# A minibinder against thiamine diphosphokinase

The target is thiamine diphosphokinase from the Bacteroidota/Chlorobiota group.

Target sequence: MRLSLQRNEIIFLALRQISDMKALIIANGKLPPQRIVRALVREADYIVCADGGANHARRLAITPDIIVGDFDSITTATKRFYKNVPHYPIADQNSTDLEKAIRFCIERKMGEANIIGAFGERLDHTTGSLGCFKKFRGEIVLRFIDKEAVVSLIVKKITMQTTIGEKISLIPLDRCEGVTTKHLKYAVRNGVLELGVQEGTSNVALANSVTVSVKKGTLLLYRFHGLGGRWQV

Starting binder: DVDEFYFSRTARILAKLYREEGDLERIEVGKRKAIFYFKDGDKMIQRLIRRRGKSYLVFDLGDEVLEFNLLETILKMRRR

This is the structural model for those sequences.
Amino acid sequence: MRLSLQRNEIIFLALRQISDMKALIIANGKLPPQRIVRALVREADYIVCADGGANHARRLAITPDIIVGDFDSITTATKRFYKNVPHYPIADQNSTDLEKAIRFCIERKMGEANIIGAFGERLDHTTGSLGCFKKFRGEIVLRFIDKEAVVSLIVKKITMQTTIGEKISLIPLDRCEGVTTKHLKYAVRNGVLELGVQEGTSNVALANSVTVSVKKGTLLLYRFHGLGGRWQV
Amino acid sequence: DVDEFYFSRTARILAKLYREEGDLERIEVGKRKAIFYFKDGDKMIQRLIRRRGKSYLVFDLGDEVLEFNLLETILKMRRR
């Protein structure tokens, strides 16, 4: 016999779900493979298109919950196709459409956002997109997913389940101090990583559990797809 | 309006959950009021109310009224 939930108990469950929302942001750059896009769509509680990202959504038959931006990159056909999808303009002329979409998610108290289409259009846009990890640190958990890897920020320490041989890169955006790794081929023990001085590119997992910690600085984690078919969102 | 976003999202989640329990007959959804009609003839009214600069989600079950400060509830539930 299954116990039924009371009507008031269901209210508490609903409130829990709104506080755990995971956003998917679709921007205008190159997308990862369609199987990854479909997995991200299935897991998303809310889908945001950043301007021309709506063109991608239409092509892939994805219905966004909202389109954010000034609509200068979205085609006339896509505007007509999504005429009933809410438009949220943001008047800040000093921010990119991706930044506007991330700020929209923060304003809506979303705990995390997966981002696709942030890379591969222009190199300077890719650099600016990675800067969002520093700009929005502590406000929202961001993951950028492209065709090769998932990029995330290491706040203090991460322990992750890995496949032996899995490729991992540690990329410092500034001087990262107190970096310590466990079970990576090229170990770091309370060391320094700094772009242009010593980077953590092309590392390899030696076990099914890898730990990375950092005491100070903005250290990015790249987890590469492909090996073992692993996908982690 | 960010409050109306969470109001609407909460109503959609509630409708789904009540349907999964086999309890919901129909729902009427407005911008700040949603009425849930249950199969036994009872109803619940969800409201978005602003008082003294704060926003609240209020759920009126008839014999019980539940009130939640919107921002505090979201922050508290996220930190579990």

All structures and binding effects here are computed rather than measured, and they may be mistaken.

## The binder's first helix

The first candidate carries Y6H. In the starting design, binder Y6 lies against target I18, R108 and K109 and hydrogen-bonds to the backbone of R108. The swap is predicted to stabilize the complex, and this candidate becomes the incumbent. H6 keeps the hydrogen bond while giving up the tyrosine's close packing, and binder M77 gains contact with target F12. A smaller polar ring may reach that backbone with less crowding.

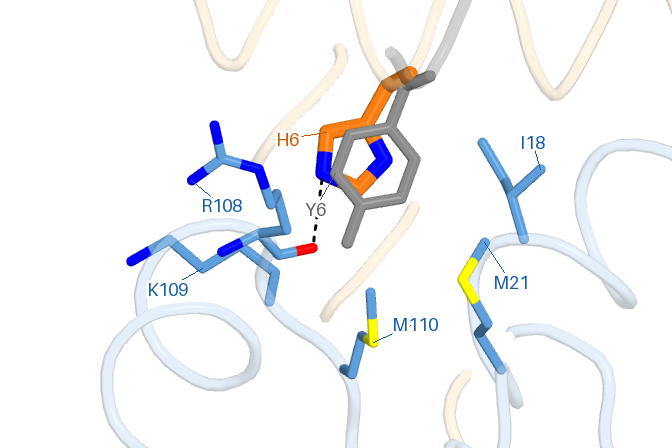
Y6H near target I18, R108 and K109, with the old side chain in gray, the new one in orange and target residues in blue. Each close-up shows one of several predicted models, with close polar atoms joined by dashes; the text follows the consensus of the predictions, so the two can differ.

Next comes R9Q. In the incumbent, binder R9 touches target M21 and hydrogen-bonds to the backbone of D45. Predicted binding improves, so Q9 is carried forward with H6. The glutamine drops the bond to D45 and settles against target I18, M21 and Y46, while binder H6 and I13 gain packing with target R108 and I18, respectively. These largely nonpolar surroundings probably suit a shorter, neutral side chain better than a charged one.

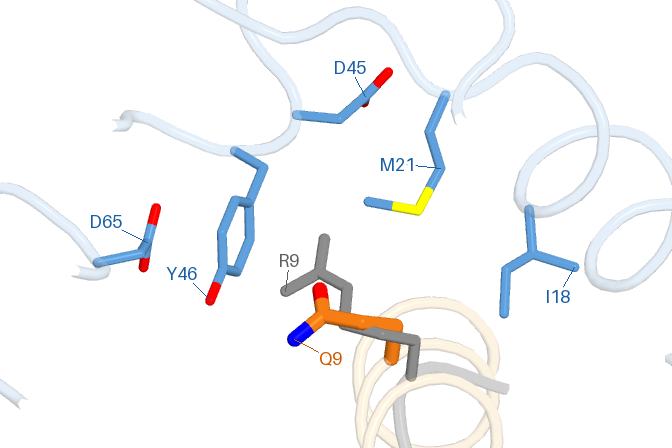
R9Q with target I18, M21, D45 and Y46.

H6F replaces the histidine, which now rests on target I18 and R108 and still bonds to the R108 backbone. This candidate scores below the incumbent. F6 touches I18, R108 and K109, much as tyrosine did, but has no polar group with which to form a hydrogen bond. Taken together, the variants suggest that position 6 benefits more from a compact hydrogen-bonding ring than from extra aromatic surface.

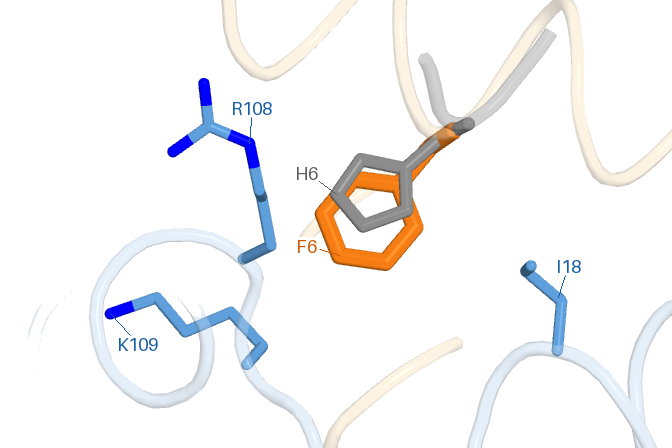
H6F beside target I18, R108 and K109.

I13A trims a binder residue that spans target A14, Q17 and I18. Predicted binding is essentially unchanged, and I13 stays. Alanine reaches only A14, and a backbone hydrogen bond between binder I74 and target S19 also disappears. The isoleucine's additional contacts apparently contribute little, a reminder that a residue can touch the target without being essential.

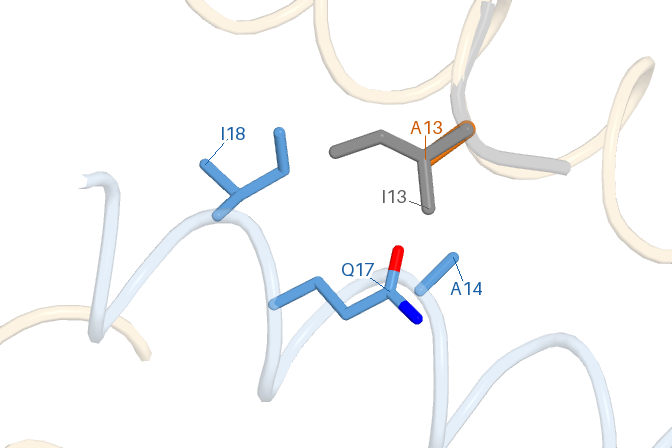
I13A facing target A14, Q17 and I18.

## The loops and the face of helix 1

E64S alters a binder loop residue that only grazes target N8. The candidate is expected to be a weaker binder. S64 makes no lasting contact, and the binder slips into a shifted position: its V2 leaves target R108 and its F5 leaves M21 and Y46. Binder R51 instead meets target Y46 and forms a salt bridge with D65, and binder R52 reaches target I47. The glutamate's faint contact does not explain so broad a change.

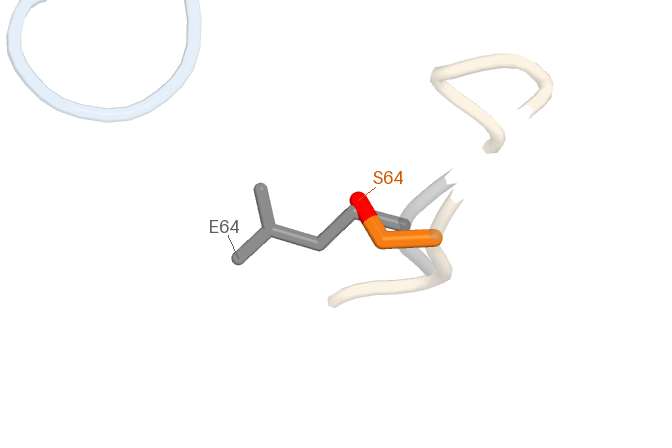
E64S, with the old binder overlaid on the new pose and no target residue near enough to draw.

L14R puts a charge in place of binder L14, which nestles among target I10, I11 and A14. It scores far below the incumbent. The binder adopts a different pose, in which R14 merely brushes target L15 and I18. That hydrophobic stretch of target helix offers nothing to pair with a buried positive charge, which likely makes the original arrangement too costly.

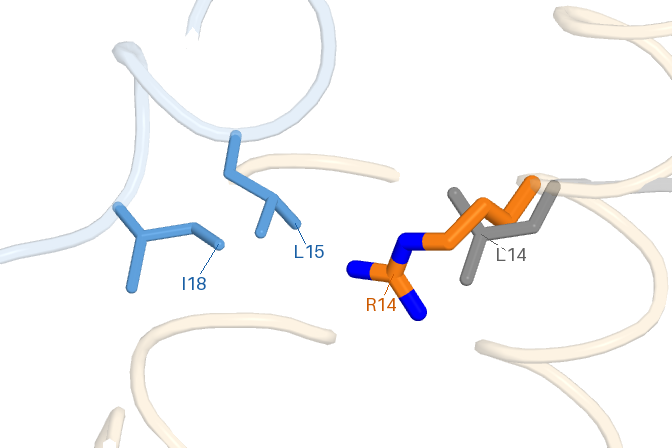
L14R near target L15 and I18, with the old binder overlaid on the new pose.

F5T exchanges a ring for a small polar side chain. Binder F5 sits among target M21, Y46, R108 and M110. Predicted binding is greatly reduced. T5 retains only Y46, and the losses spread: binder H6 no longer bonds to the R108 backbone, I13 leaves target I18, and I74 loses its bond to target S19. The ring probably fills a pocket and thereby steadies this end of the helix.

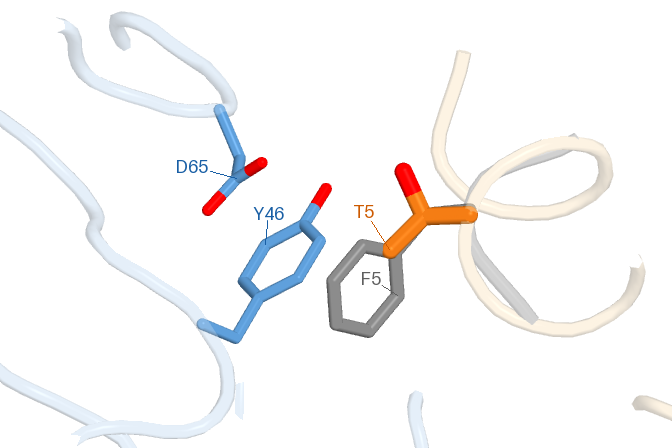
F5T with target Y46 and D65, the old binder superposed on the new pose.

Near the binder's C-terminus, R79I replaces a residue that has a backbone hydrogen bond with target D20. The swap is predicted to destabilize the complex. I79 holds no steady contact, and the binder moves as it did with E64S, trading the V2 and F5 contacts for those of R51 and R52. Isoleucine may disfavor the loop shape that the bond requires, although the contacts leave the cause of the movement unclear.

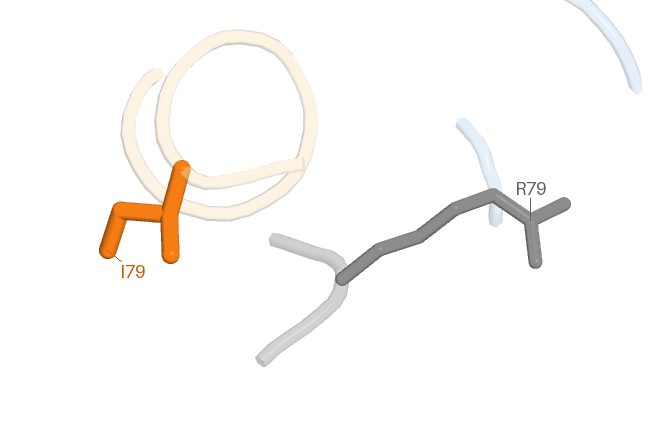
R79I, with the old binder superposed on the new pose and no target residue within drawing range.

One residue along, R80S removes an arginine that has no persistent contact with the target in the incumbent. The candidate scores about level and is not adopted. S80 is equally unengaged, and binder L66 loses touch with target N8. The end of the chain is probably loose enough that its side chain matters little.

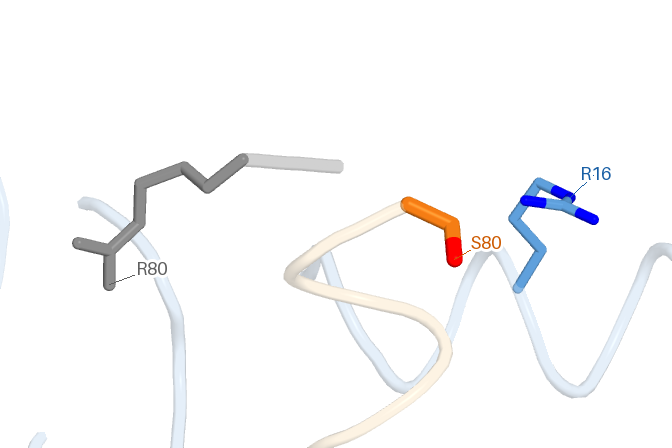
R80S in the vicinity of target R16.

E64Y tries an aromatic side chain at the binder glutamate that skims target N8. Predicted binding is reduced. Y64 does lie against N8 and hydrogen-bond to it, but the binder again moves to the position in which R51 and R52 engage and V2 and F5 lose contacts. Since serine and tyrosine give the same result, the loss of glutamate may matter more than what replaces it. A new local hydrogen bond does not guarantee a better interface overall.

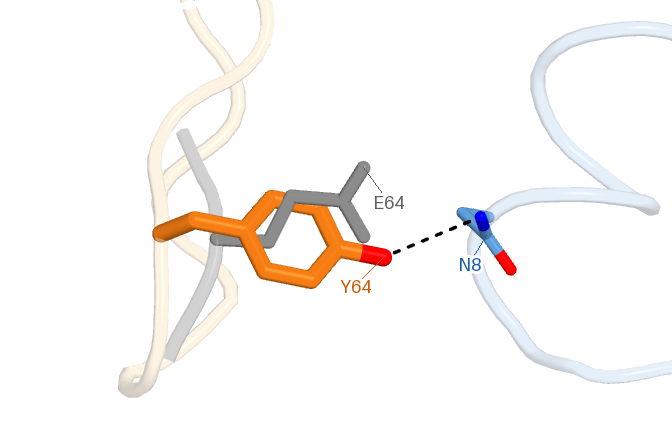
E64Y next to target N8, with the old binder laid over the new pose.

L14F enlarges the binder leucine held by target I10, I11 and A14 while keeping it hydrophobic. This candidate is expected to be a much weaker binder. F14 contacts target I11, A14 and L15 but misses I10, and the binder is displaced, with V2 leaving target R108 and F5 leaving M21 and Y46. Hydrophobicity alone seems insufficient here, perhaps because a rigid ring cannot fit the space that branched leucine occupies.

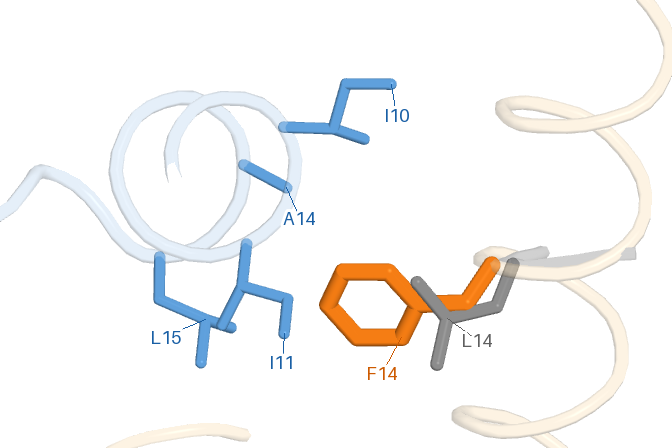
L14F among target I10, I11, A14 and L15, with the old binder laid over the new pose.

## The sheet and helix 1 against the target's nonpolar surface

F68W lies in the binder's fifth strand, where F68 covers target F12 and L15. The candidate scores below the incumbent. W68 keeps L15 but exchanges F12 for I18. In the binder's second helix, T73 loses target L15, M77 loses F12 and I74 loses its bond to S19. The bulkier ring plausibly crowds that helix away from the target.

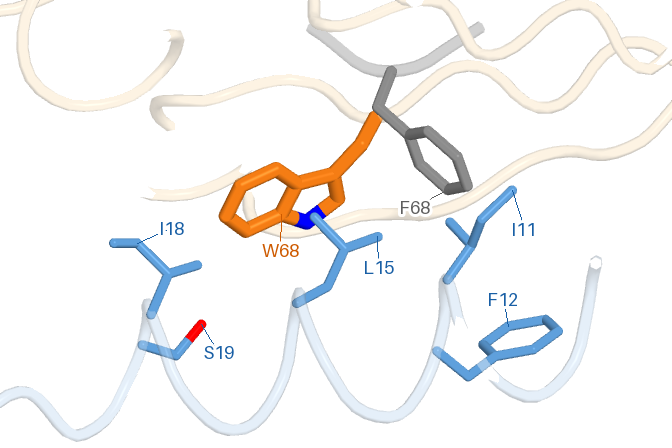
F68W with target I11, F12, L15, I18 and S19.

L14W places the largest aromatic side chain at the binder position that touches target I10, I11 and A14. The swap is predicted to destabilize the complex severely. W14 lies against target I11 and L15 and hydrogen-bonds to the I11 backbone, but it loses I10 and A14, and the binder shifts much as it did with L14F. Arginine, phenylalanine and tryptophan are all bigger than leucine and all unseat the binder, which points to a tight limit on size.

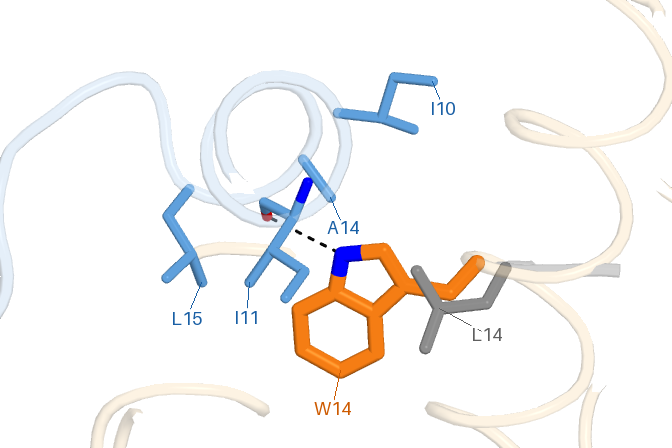
L14W among target I10, I11, A14 and L15, with the old binder overlaid on the new pose.

F5W enlarges the binder ring enclosed by target M21, Y46, R108 and M110. The candidate is expected to be a stronger binder and takes over as the incumbent, now carrying Y6H+R9Q+F5W. W5 preserves those contacts and adds a hydrogen bond to Y46, although binder I74 loses its bond to target S19. This pocket appears to have room for an indole and a partner for its NH group. The result with threonine also fits a preference for a large ring.

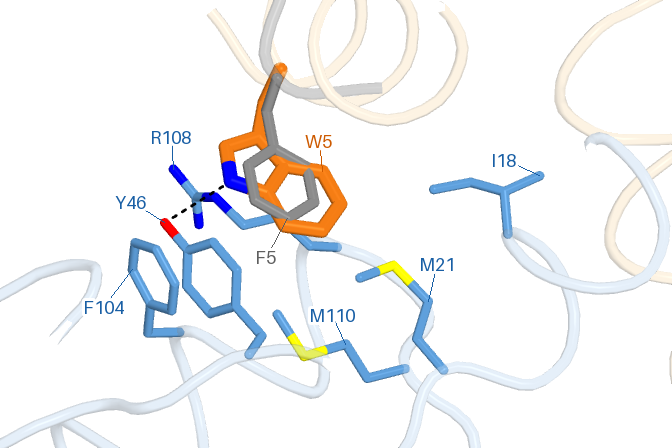
F5W surrounded by target M21, Y46, F104, R108 and M110.

In the binder's fourth strand, L57F changes a residue that only just reaches target L15. Predicted binding holds steady, and L57 is retained. F57 is no more engaged with L15 than the leucine was, while binder L66 loses contact with target N8. The position probably lies too far from the target for added bulk to help.

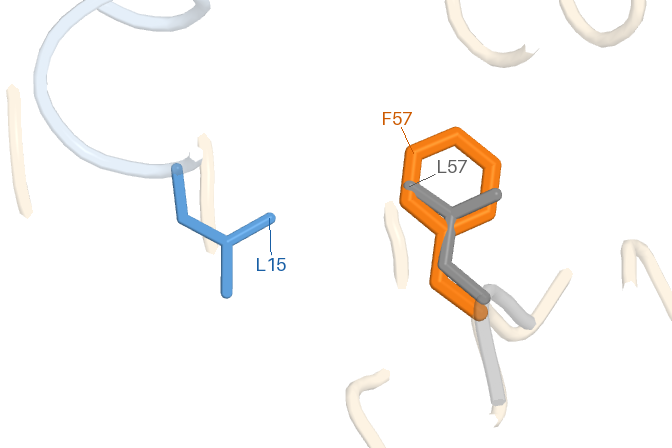
L57F near target L15.

## The rim around target I10 and I11

E21R reverses the charge of binder E21, which leans on target I10. The candidate scores about the same as the incumbent and is set aside. R21 touches target L5 as well as I10, binder M44 reaches target I11, and binder R79 forms a salt bridge with target D20. Meanwhile, binder F59 loses target L15, and L61 and L66 lose I11. These gains and losses may cancel, and the sign of the charge seems unimportant.

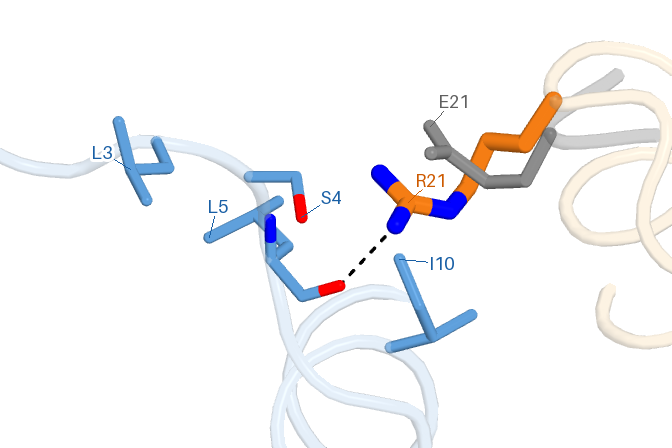
E21R with target L3, S4, L5 and I10.

L66K introduces a charge in the fifth strand, where binder L66 contacts target N8 and I11. No appreciable change in binding is predicted, so L66 remains. K66 keeps only N8, but binder M44 and F68 now touch I11. Binder V2 and L61 lose target E107 and N8, respectively. The neighbors may compensate for the missing leucine, and at this edge the lysine can probably keep its charge in water.

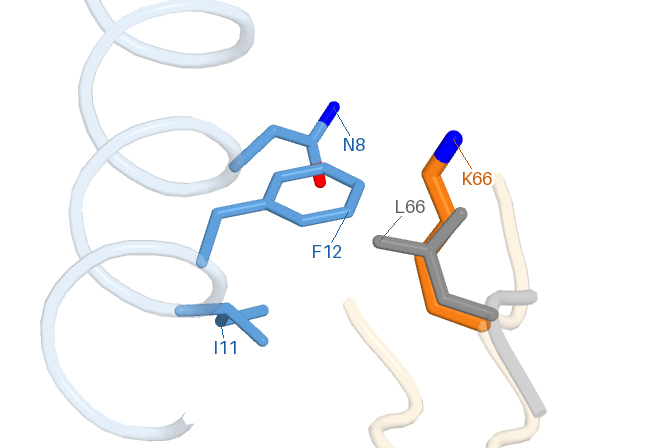
L66K beside target N8, I11 and F12.

E21A shortens the binder glutamate that rests against target I10. Predicted binding is about unchanged, and the incumbent stands. A21 has only a glancing contact with I10. With glutamate, arginine and alanine all faring alike, this position appears to contribute little through either charge or packing.

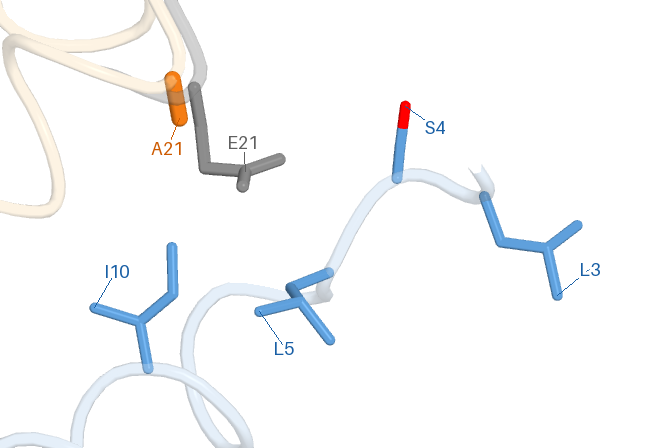
E21A with target L3, S4, L5 and I10.

## The complex as a whole

The best design is F5W+Y6H+R9Q. It scores far above the starting binder, and its interface is predicted with confidence.

Final binder: DVDEWHFSQTARILAKLYREEGDLERIEVGKRKAIFYFKDGDKMIQRLIRRRGKSYLVFDLGDEVLEFNLLETILKMRRR

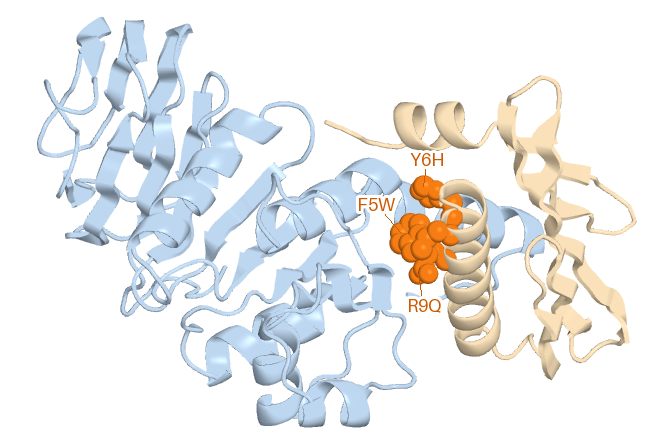
The whole final complex, with the target in pale blue, the binder in pale orange and the side chains that differ from the start as orange spheres.

## What this target wants from a binder

The predictions favor two anchors on the binder's first helix. Position 5 wants a large aromatic in the pocket formed by target M21, Y46, R108 and M110, and tryptophan, which also bonds to Y46, does best among those tried. Position 14 wants leucine against target I10, I11 and A14. Beside the first anchor, the predictions favor histidine at 6, bonded to the target's R108 backbone, and neutral glutamine at 9, against target I18 and Y46.

In the sheet, phenylalanine is preferred to tryptophan at binder position 68, over target F12 and L15. Binder E64 and R79 are worth keeping, although their contacts do not fully explain why. The modelled interface also includes salt bridges from binder D23, D40 and D42 to target R7, but no swap tests their importance. Binder positions 13, 21, 57, 66 and 80 tolerate the swaps tried without a predicted gain.

The predictions argue against a small polar residue at binder position 5, a ring that cannot hydrogen-bond at 6, a bulkier or charged residue at 14, and extra bulk at 68. They also argue against accepting a new local contact when it comes with the first helix being pulled from its seat.